# Mutations at the interface of a nanobody and a DUF1876 protein

The target is a DUF1876 domain-containing protein, or possibly one domain of it. Its binding site spans strands, a helical surface and adjoining loops.

Target sequence: MQEKRWHVEVHIDEDDDGRTRATARLQTADDTRVSGTGVARLHPGDSDVPEIGDEIAASRALSDLAHNLLECAAGDIEALTRKPVRLDH

The binder is a nanobody of 118 residues.

Starting sequence: QVQLQESGGGLVQAGGSLRLSCAASGSTFNIIAMGWYRQAPGKEREFVAAISLFGFTKYADSVKGRFTISRDNAKNTVYLQMNSLKPEDTAVYYCAVLRVGRGRRIYWGQGTQVTVSS

Computed backbone of the complex, before any changes:
Amino acid sequence: MQEKRWHVEVHIDEDDDGRTRATARLQTADDTRVSGTGVARLHPGDSDVPEIGDEIAASRALSDLAHNLLECAAGDIEALTRKPVRLDH
Amino acid sequence: QVQLQESGGGLVQAGGSLRLSCAASGSTFNIIAMGWYRQAPGKEREFVAAISLFGFTKYADSVKGRFTISRDNAKNTVYLQMNSLKPEDTAVYYCAVLRVGRGRRIYWGQGTQVTVSS
Repeated sequence: MQEKRWHVEVHIDEDDDGRTRATARLQTADDTRVSGTGVARLHPGDSDVPEIGDEIAASRALSDLAHNLLECAAGDIEALTRKPVRLDH
Repeated sequence: QVQLQESGGGLVQAGGSLRLSCAASGSTFNIIAMGWYRQAPGKEREFVAAISLFGFTKYADSVKGRFTISRDNAKNTVYLQMNSLKPEDTAVYYCAVLRVGRGRRIYWGQGTQVTVSS
């Protein structure tokens, strides 16, 4: 049995629109680079709703990362093995 | 946005070898597959070889055993080692990269000419 450790870094910031944006990045020792992004909107002004934008944006970024990692694992070279020049997609 | 820079094409005698390189730059996260296509004059562009992020490979039957695809994930670069070249391998060779994360998208290089003379 062999143990592997991976690290995911989540960067969170607020843009000029008041949205919270998170980016989750996985880069392994063999230089696998997979990332995900998530956004949460904050309502300025008149709401008593607590700000949970960081948690929502980070959650969405981690979910997106998981999906993209699964696509990498699925052996998805089939898109490159098709005849793309004659199909306009 | 991904930019692709191909190199290594040229003129070679039948039976010779060439190595093509294609470096990806720009938004290089989520590149899950890289590959090569070729197009000879008057023919449709055809698949040559592809390699996944985790090293799965596939080759067109016409090049299997003669061509080897590899990638260097640290450099975001794919290579095509072409041995035992034949005049019918003459074509423009295009690098292709599959990226995911904001929809699936294939990026294409500008192509590099390979000419195999008898």

Numbering is sequential along each chain and follows no antibody scheme. Initially, the binder's CDR1 loop meets the target strand at Arg33 to Ser35, CDR2 lies against target Cys72, and CDR3 and the framework surround target Leu80. All structures and outcomes are computational predictions, not measurements.

## Leu53 to Pro and Val100 to Pro

In simulations, the mutant combining Leu53 to Pro and Val100 to Pro is predicted to bind about as favorably as the starting design, which remains the running best. In CDR2, proline largely gives up leucine's contact with target Cys72, while in CDR3 it rests on target Glu71 as valine does.

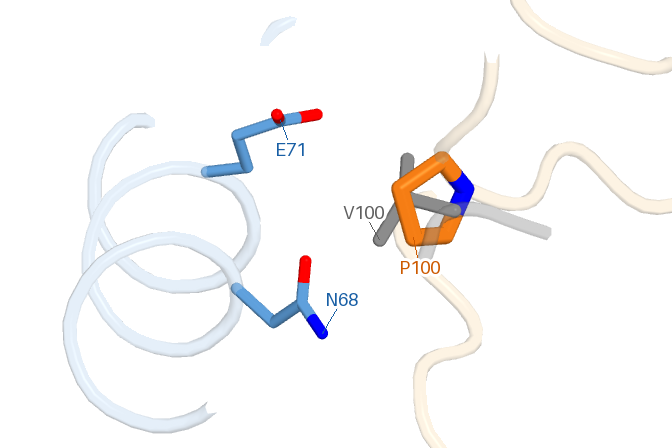
Val100 to Pro, with the old side chain gray, the new one orange, and target Asn68 and Glu71 blue. Each close-up shows one of several predicted models, with close polar atoms joined by dashes; the text goes by what most predictions agree on, which may be fewer bonds.

## Leu53 to Tyr

Leu53 to Tyr is predicted to leave the binder about as able to bind, and is not kept. Tyrosine preserves the contact with target Cys72, reaches target Thr32 and hydrogen-bonds to the backbone of target Arg33, without evident benefit.

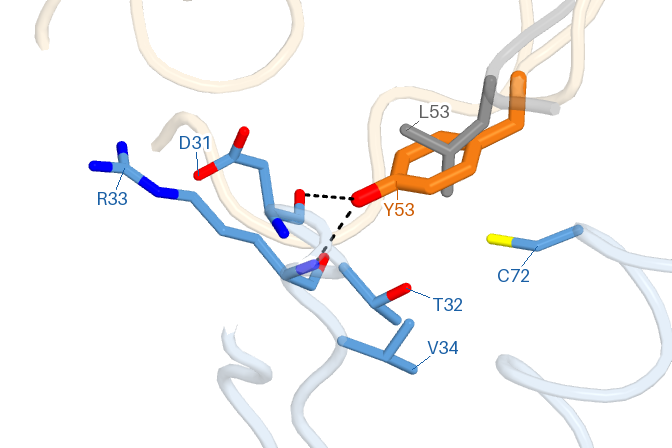
Leu53 to Tyr, with target Thr32, Arg33 and Cys72.

## Ile32 to Val

When introduced into CDR1, Ile32 to Val has no appreciable effect on predicted binding and is set aside. Both side chains lie against target Cys72, so isoleucine's extra carbon seems dispensable.

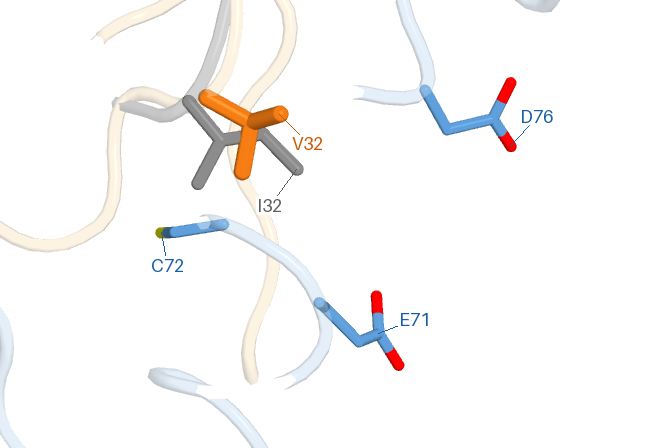
Ile32 to Val, with target Glu71, Cys72 and Asp76.

## Leu98 to Met

Leu98 to Met appears inconsequential for modelled binding and is not adopted. The CDR3 leucine contacts target Ala79 and Leu80, whereas the flexible methionine finds no stable partner. New contacts from binder Leu53 and Phe54 to target Thr32 may compensate.

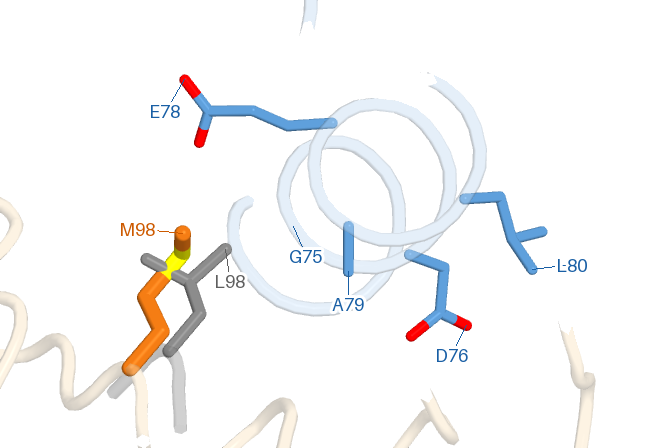
Leu98 to Met, with target Ala79 and Leu80.

## Ser52 to Val and Arg104 to Pro

Against the running best, Ser52 to Val with Arg104 to Pro loses heavily on predicted affinity. Beforehand, Ser52 in CDR2 grazes target Ile77, and Arg104 in CDR3 forms a salt bridge with target Glu71. The rejected mutant cannot be placed reliably; the lost charge or a constrained loop could contribute, but neither mutation is tested alone.

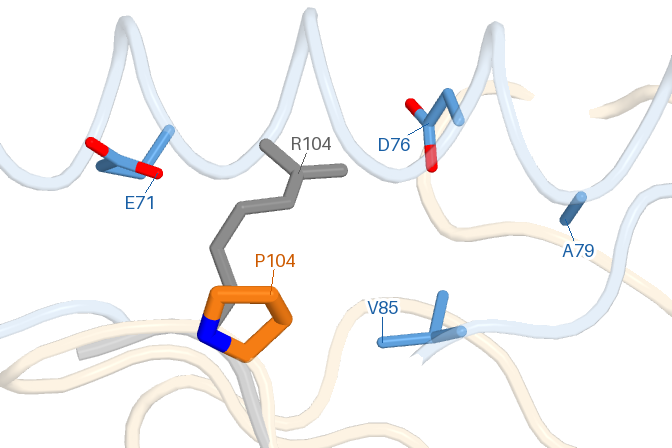
Arg104 to Pro, with target Glu71, Asp76 and Ala79.

## Phe29 to Thr and Val100 to Tyr

In simulations, the mutant pairing Phe29 to Thr with Val100 to Tyr is predicted to bind less favorably than the running best and is discarded. Phe29 in CDR1 covers target Arg25, Arg33, Val34 and Ser35, while Val100 meets target Glu71. Threonine may be too small for that strand surface, or tyrosine too bulky for the helix, but no dependable structure settles the matter.

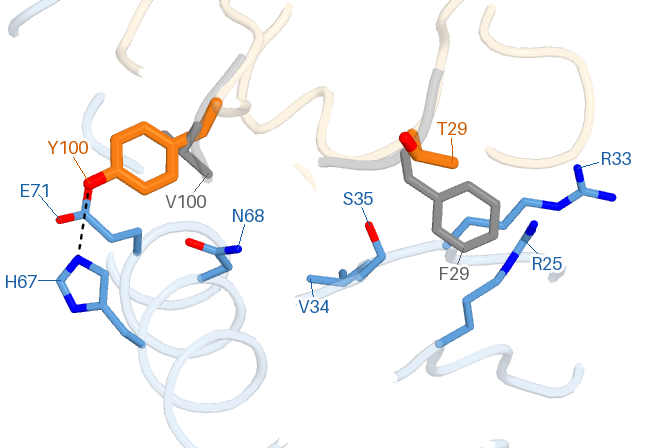
Phe29 to Thr and Val100 to Tyr, with target Arg25, Arg33, Asn68 and Glu71.

## Phe29 to Trp and Phe54 to Met

Phe29 to Trp with Phe54 to Met is expected to leave the binder better able to bind, and this mutant becomes the running best. Tryptophan covers the same strand residues as phenylalanine. In CDR2, methionine only brushes target Cys72, where Phe54 sits against Cys72 and Ala73, and binder Ser52 gains contact with target Gly75. The broader ring may suit the target's long arginine side chains, although the gain belongs to the pair.

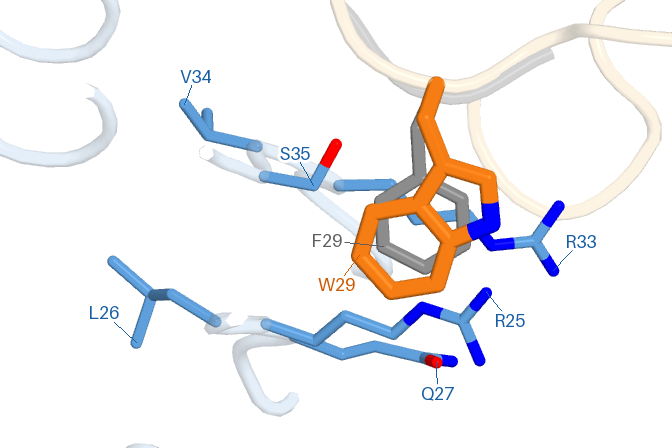
Phe29 to Trp, with target Arg25, Arg33, Val34 and Ser35.

## Ala33 to Gly

When introduced into this binder, Ala33 to Gly improves predicted binding and is carried forward. The CDR1 alanine presses on target Ile77 and Leu80, which glycine scarcely reaches. Binder Asn30 and Glu44 gain contacts with target Asn68 and Lys83, respectively, while contacts with target Asp31 and Gly75 are lost. Removing the methyl group may let the binder settle differently against the helix.

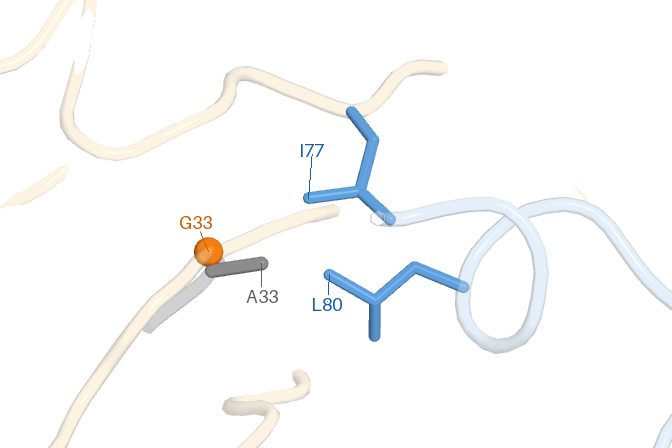
Ala33 to Gly, with target Ile77 and Leu80.

## Arg102 to Thr

Arg102 to Thr appears neutral for computed binding, so arginine stays. Threonine loses this CDR3 position's hydrogen bond to target Thr37 and makes no lasting replacement, suggesting that the bond contributes little.

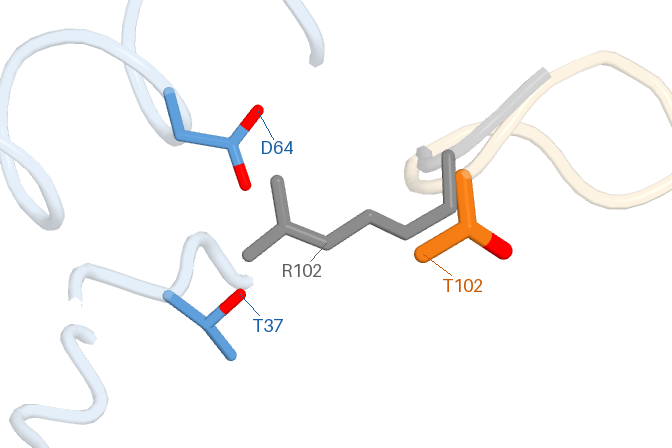
Arg102 to Thr, with target Thr37 and Asp64.

## Trp29 to Ile and Arg102 to Lys

Against the running best, Trp29 to Ile with Arg102 to Lys loses by a wide margin on predicted affinity and is dropped. The mutations remove the ring lying on the target strands and the arginine bonded to target Thr37, and no trustworthy complex emerges. Since position 102 tolerates threonine, the missing ring is the likelier cause, though it is not isolated.

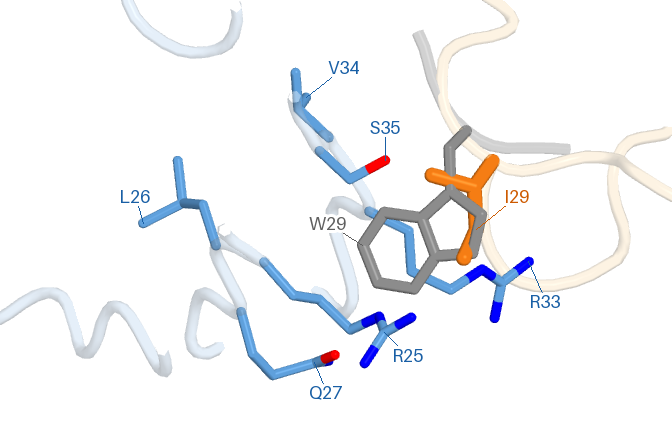
Trp29 to Ile, with target Arg25, Arg33, Val34 and Ser35.

## Gly35 to Ser

From simulations of the complex, the Gly35 to Ser mutant is expected to bind less favorably than the running best, which stands. This CDR1 glycine lightly touches target Leu80, whereas serine holds no contact. The binder shifts, with CDR2 bonding to target Asp76 and framework Tyr37 losing its backbone partners, target Leu80 and Arg82. There may be little room for a side chain here.

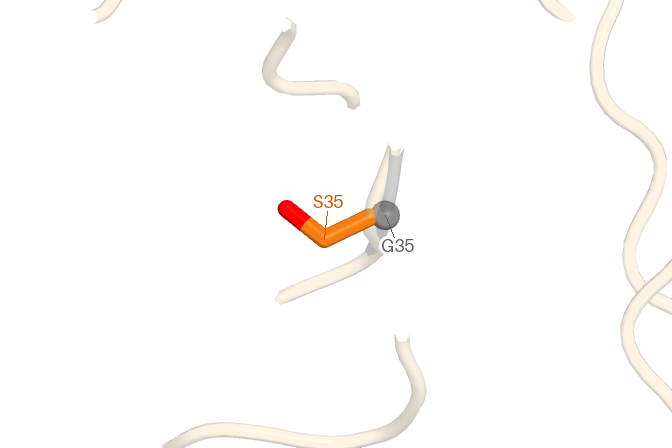
Gly35 to Ser, with the old binder laid onto the new pose.

## Ile32 to Leu

Ile32 to Leu is predicted to leave binding much as it is, and is not retained. Leucine keeps the contact with target Cys72 and adds target Gly75, but losses elsewhere, including that between binder Asn30 and target Asn68, may offset this.

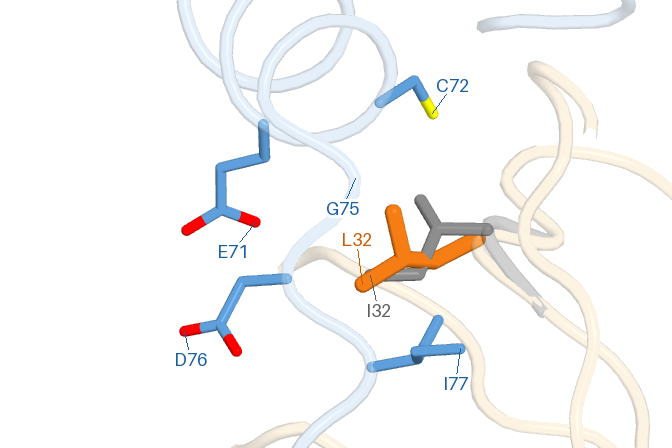
Ile32 to Leu, with target Cys72 and Gly75.

## Ile31 to Pro

When introduced into CDR1, Ile31 to Pro severely impairs predicted binding and is rejected. Isoleucine only skims target Arg33, and the mutant has no reliable placement, so direct contacts explain little. Proline restricts the backbone and may distort the loop carrying binder Trp29 and Asn30.

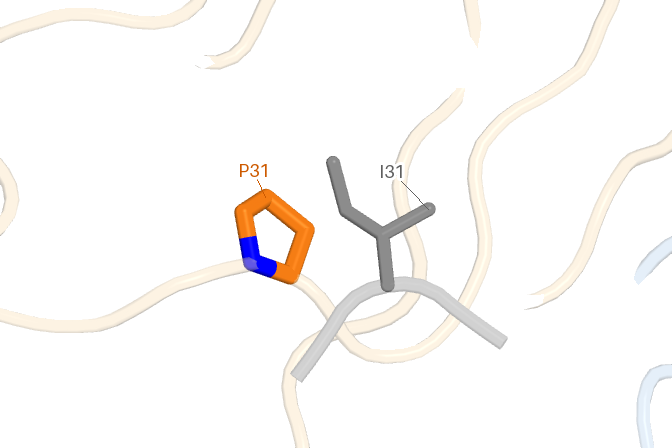
Ile31 to Pro, with no target residue near enough to draw.

## Met54 to His

Met54 to His appears strongly beneficial to modelled binding and enters the running best. Methionine makes only glancing contact with target Thr32 and Cys72, whereas histidine hydrogen-bonds to the Cys72 backbone and rests on target Ala73. Its polar ring plausibly combines the packing seen with phenylalanine and a bond that neither earlier side chain makes.

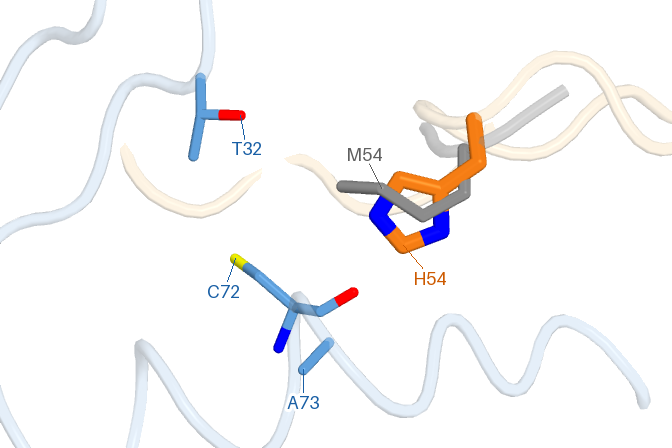
Met54 to His, with target Thr32, Cys72 and Ala73.

## Ala96 to Arg and Leu98 to Val

Against the running best, Ala96 to Arg with Leu98 to Val loses badly on predicted affinity and is discarded. In CDR3, Ala96 grazes target Leu80 and Leu98 contacts target Ala79 and Leu80; neither replacement keeps a steady partner. The binder shifts, separating its Tyr37 from Leu80. A long, charged arginine may suit this hydrophobic patch poorly, although the shorter valine could also contribute.

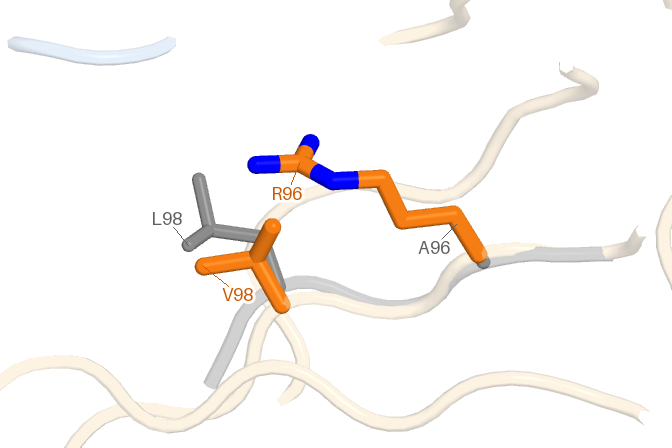
Ala96 to Arg and Leu98 to Val, with the old binder laid onto the new pose.

## Gly101 to Asp and Ile106 to Leu

In simulations, the mutant with Gly101 to Asp and Ile106 to Leu is predicted to bind less favorably, so neither CDR3 mutation is kept. Aspartate loses glycine's faint contact with target Asn68, and leucine retains target Leu80 but loses Ala79. Binder Arg102 and Arg104 gain salt bridges to target Asp64 and Asp76, though Arg104 releases the Asp76 backbone. Reduced packing or added negative charge near an acidic surface may outweigh those gains.

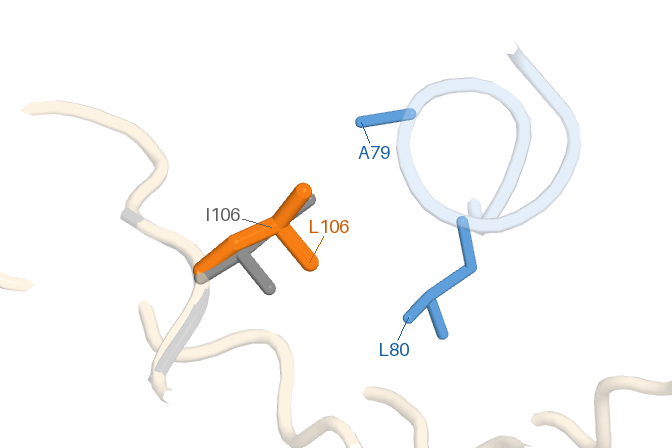
Ile106 to Leu, with target Ala79 and Leu80.

## Val100 to Ile

Val100 to Ile is expected to leave the binder about equally able to bind, so valine stays. Isoleucine keeps the contact with target Glu71 and reaches target Asn68, but binder Asn30 loses Asn68, perhaps making this an even exchange.

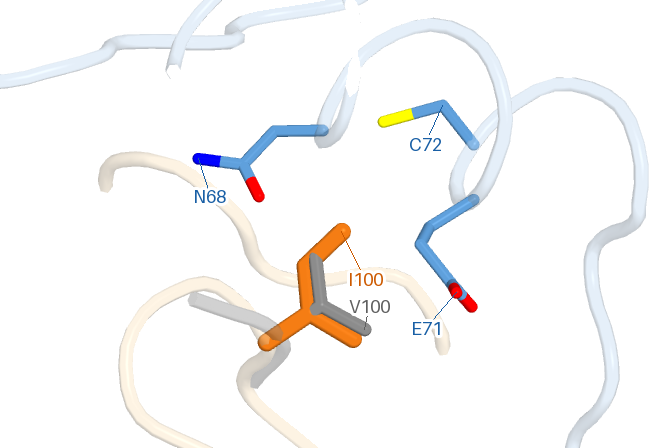
Val100 to Ile, with target Asn68, Glu71 and Cys72.

## Gly33 to Asn

When introduced into this binder, Gly33 to Asn impairs predicted binding and is not adopted. Asparagine lies against target Ile77 and Leu80, which glycine hardly meets, and bonds to the backbone of target Asp76. However, binder Arg104 loses its bond to that backbone, and binder Leu98 leaves target Ala79. As with alanine, a side chain here may obstruct a better overall fit.

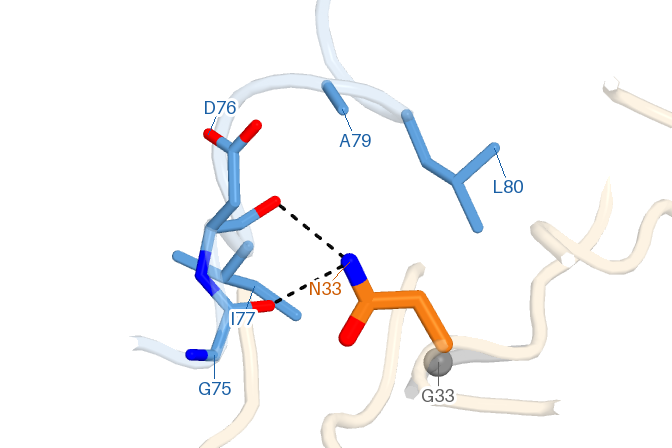
Gly33 to Asn, with target Asp76, Ile77 and Leu80.

## The final design and what the target favors

The best design carries Phe29 to Trp, Ala33 to Gly and Phe54 to His, the last by way of methionine. It is predicted to bind far better than the starting design, with a confidently modelled interface.

Final sequence: QVQLQESGGGLVQAGGSLRLSCAASGSTWNIIGMGWYRQAPGKEREFVAAISLHGFTKYADSVKGRFTISRDNAKNTVYLQMNSLKPEDTAVYYCAVLRVGRGRRIYWGQGTQVTVSS

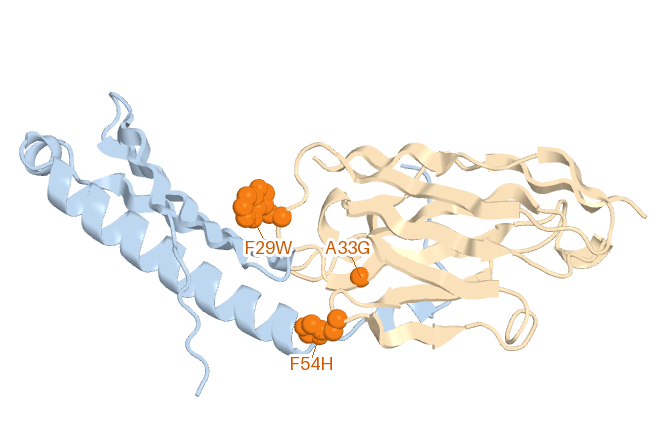
The final complex, with the target pale blue, the binder pale orange and side chains that differ from the start as orange spheres.

On the target strands, the predictions favor a large aromatic residue at binder position 29, although it never changes alone, beside an Asn30 that hydrogen-bonds to target Arg33 and Ser35. At target Cys72 and Ala73, they favor histidine at binder position 54, which both packs and hydrogen-bonds.

Around target Leu80, the favored binder has glycine at positions 33 and 35, with aromatic Tyr37 and Phe47 and aliphatic Leu98 and Ile106 supplying the packing. Its Arg104 pairs with target Glu71. Binder positions 32, 53, 100 and 102 tolerate the single mutations tried, without predicted gain.

The predictions disfavor proline at binder position 31 and added side chains at 33 or 35. Less certainly, because the evidence comes from paired mutations, they also disfavor a nonaromatic residue at 29, arginine at 96, aspartate at 101 and proline at 104. Extra polar contacts bring no predicted advantage when packing around target Ala79 and Leu80 is lost with them.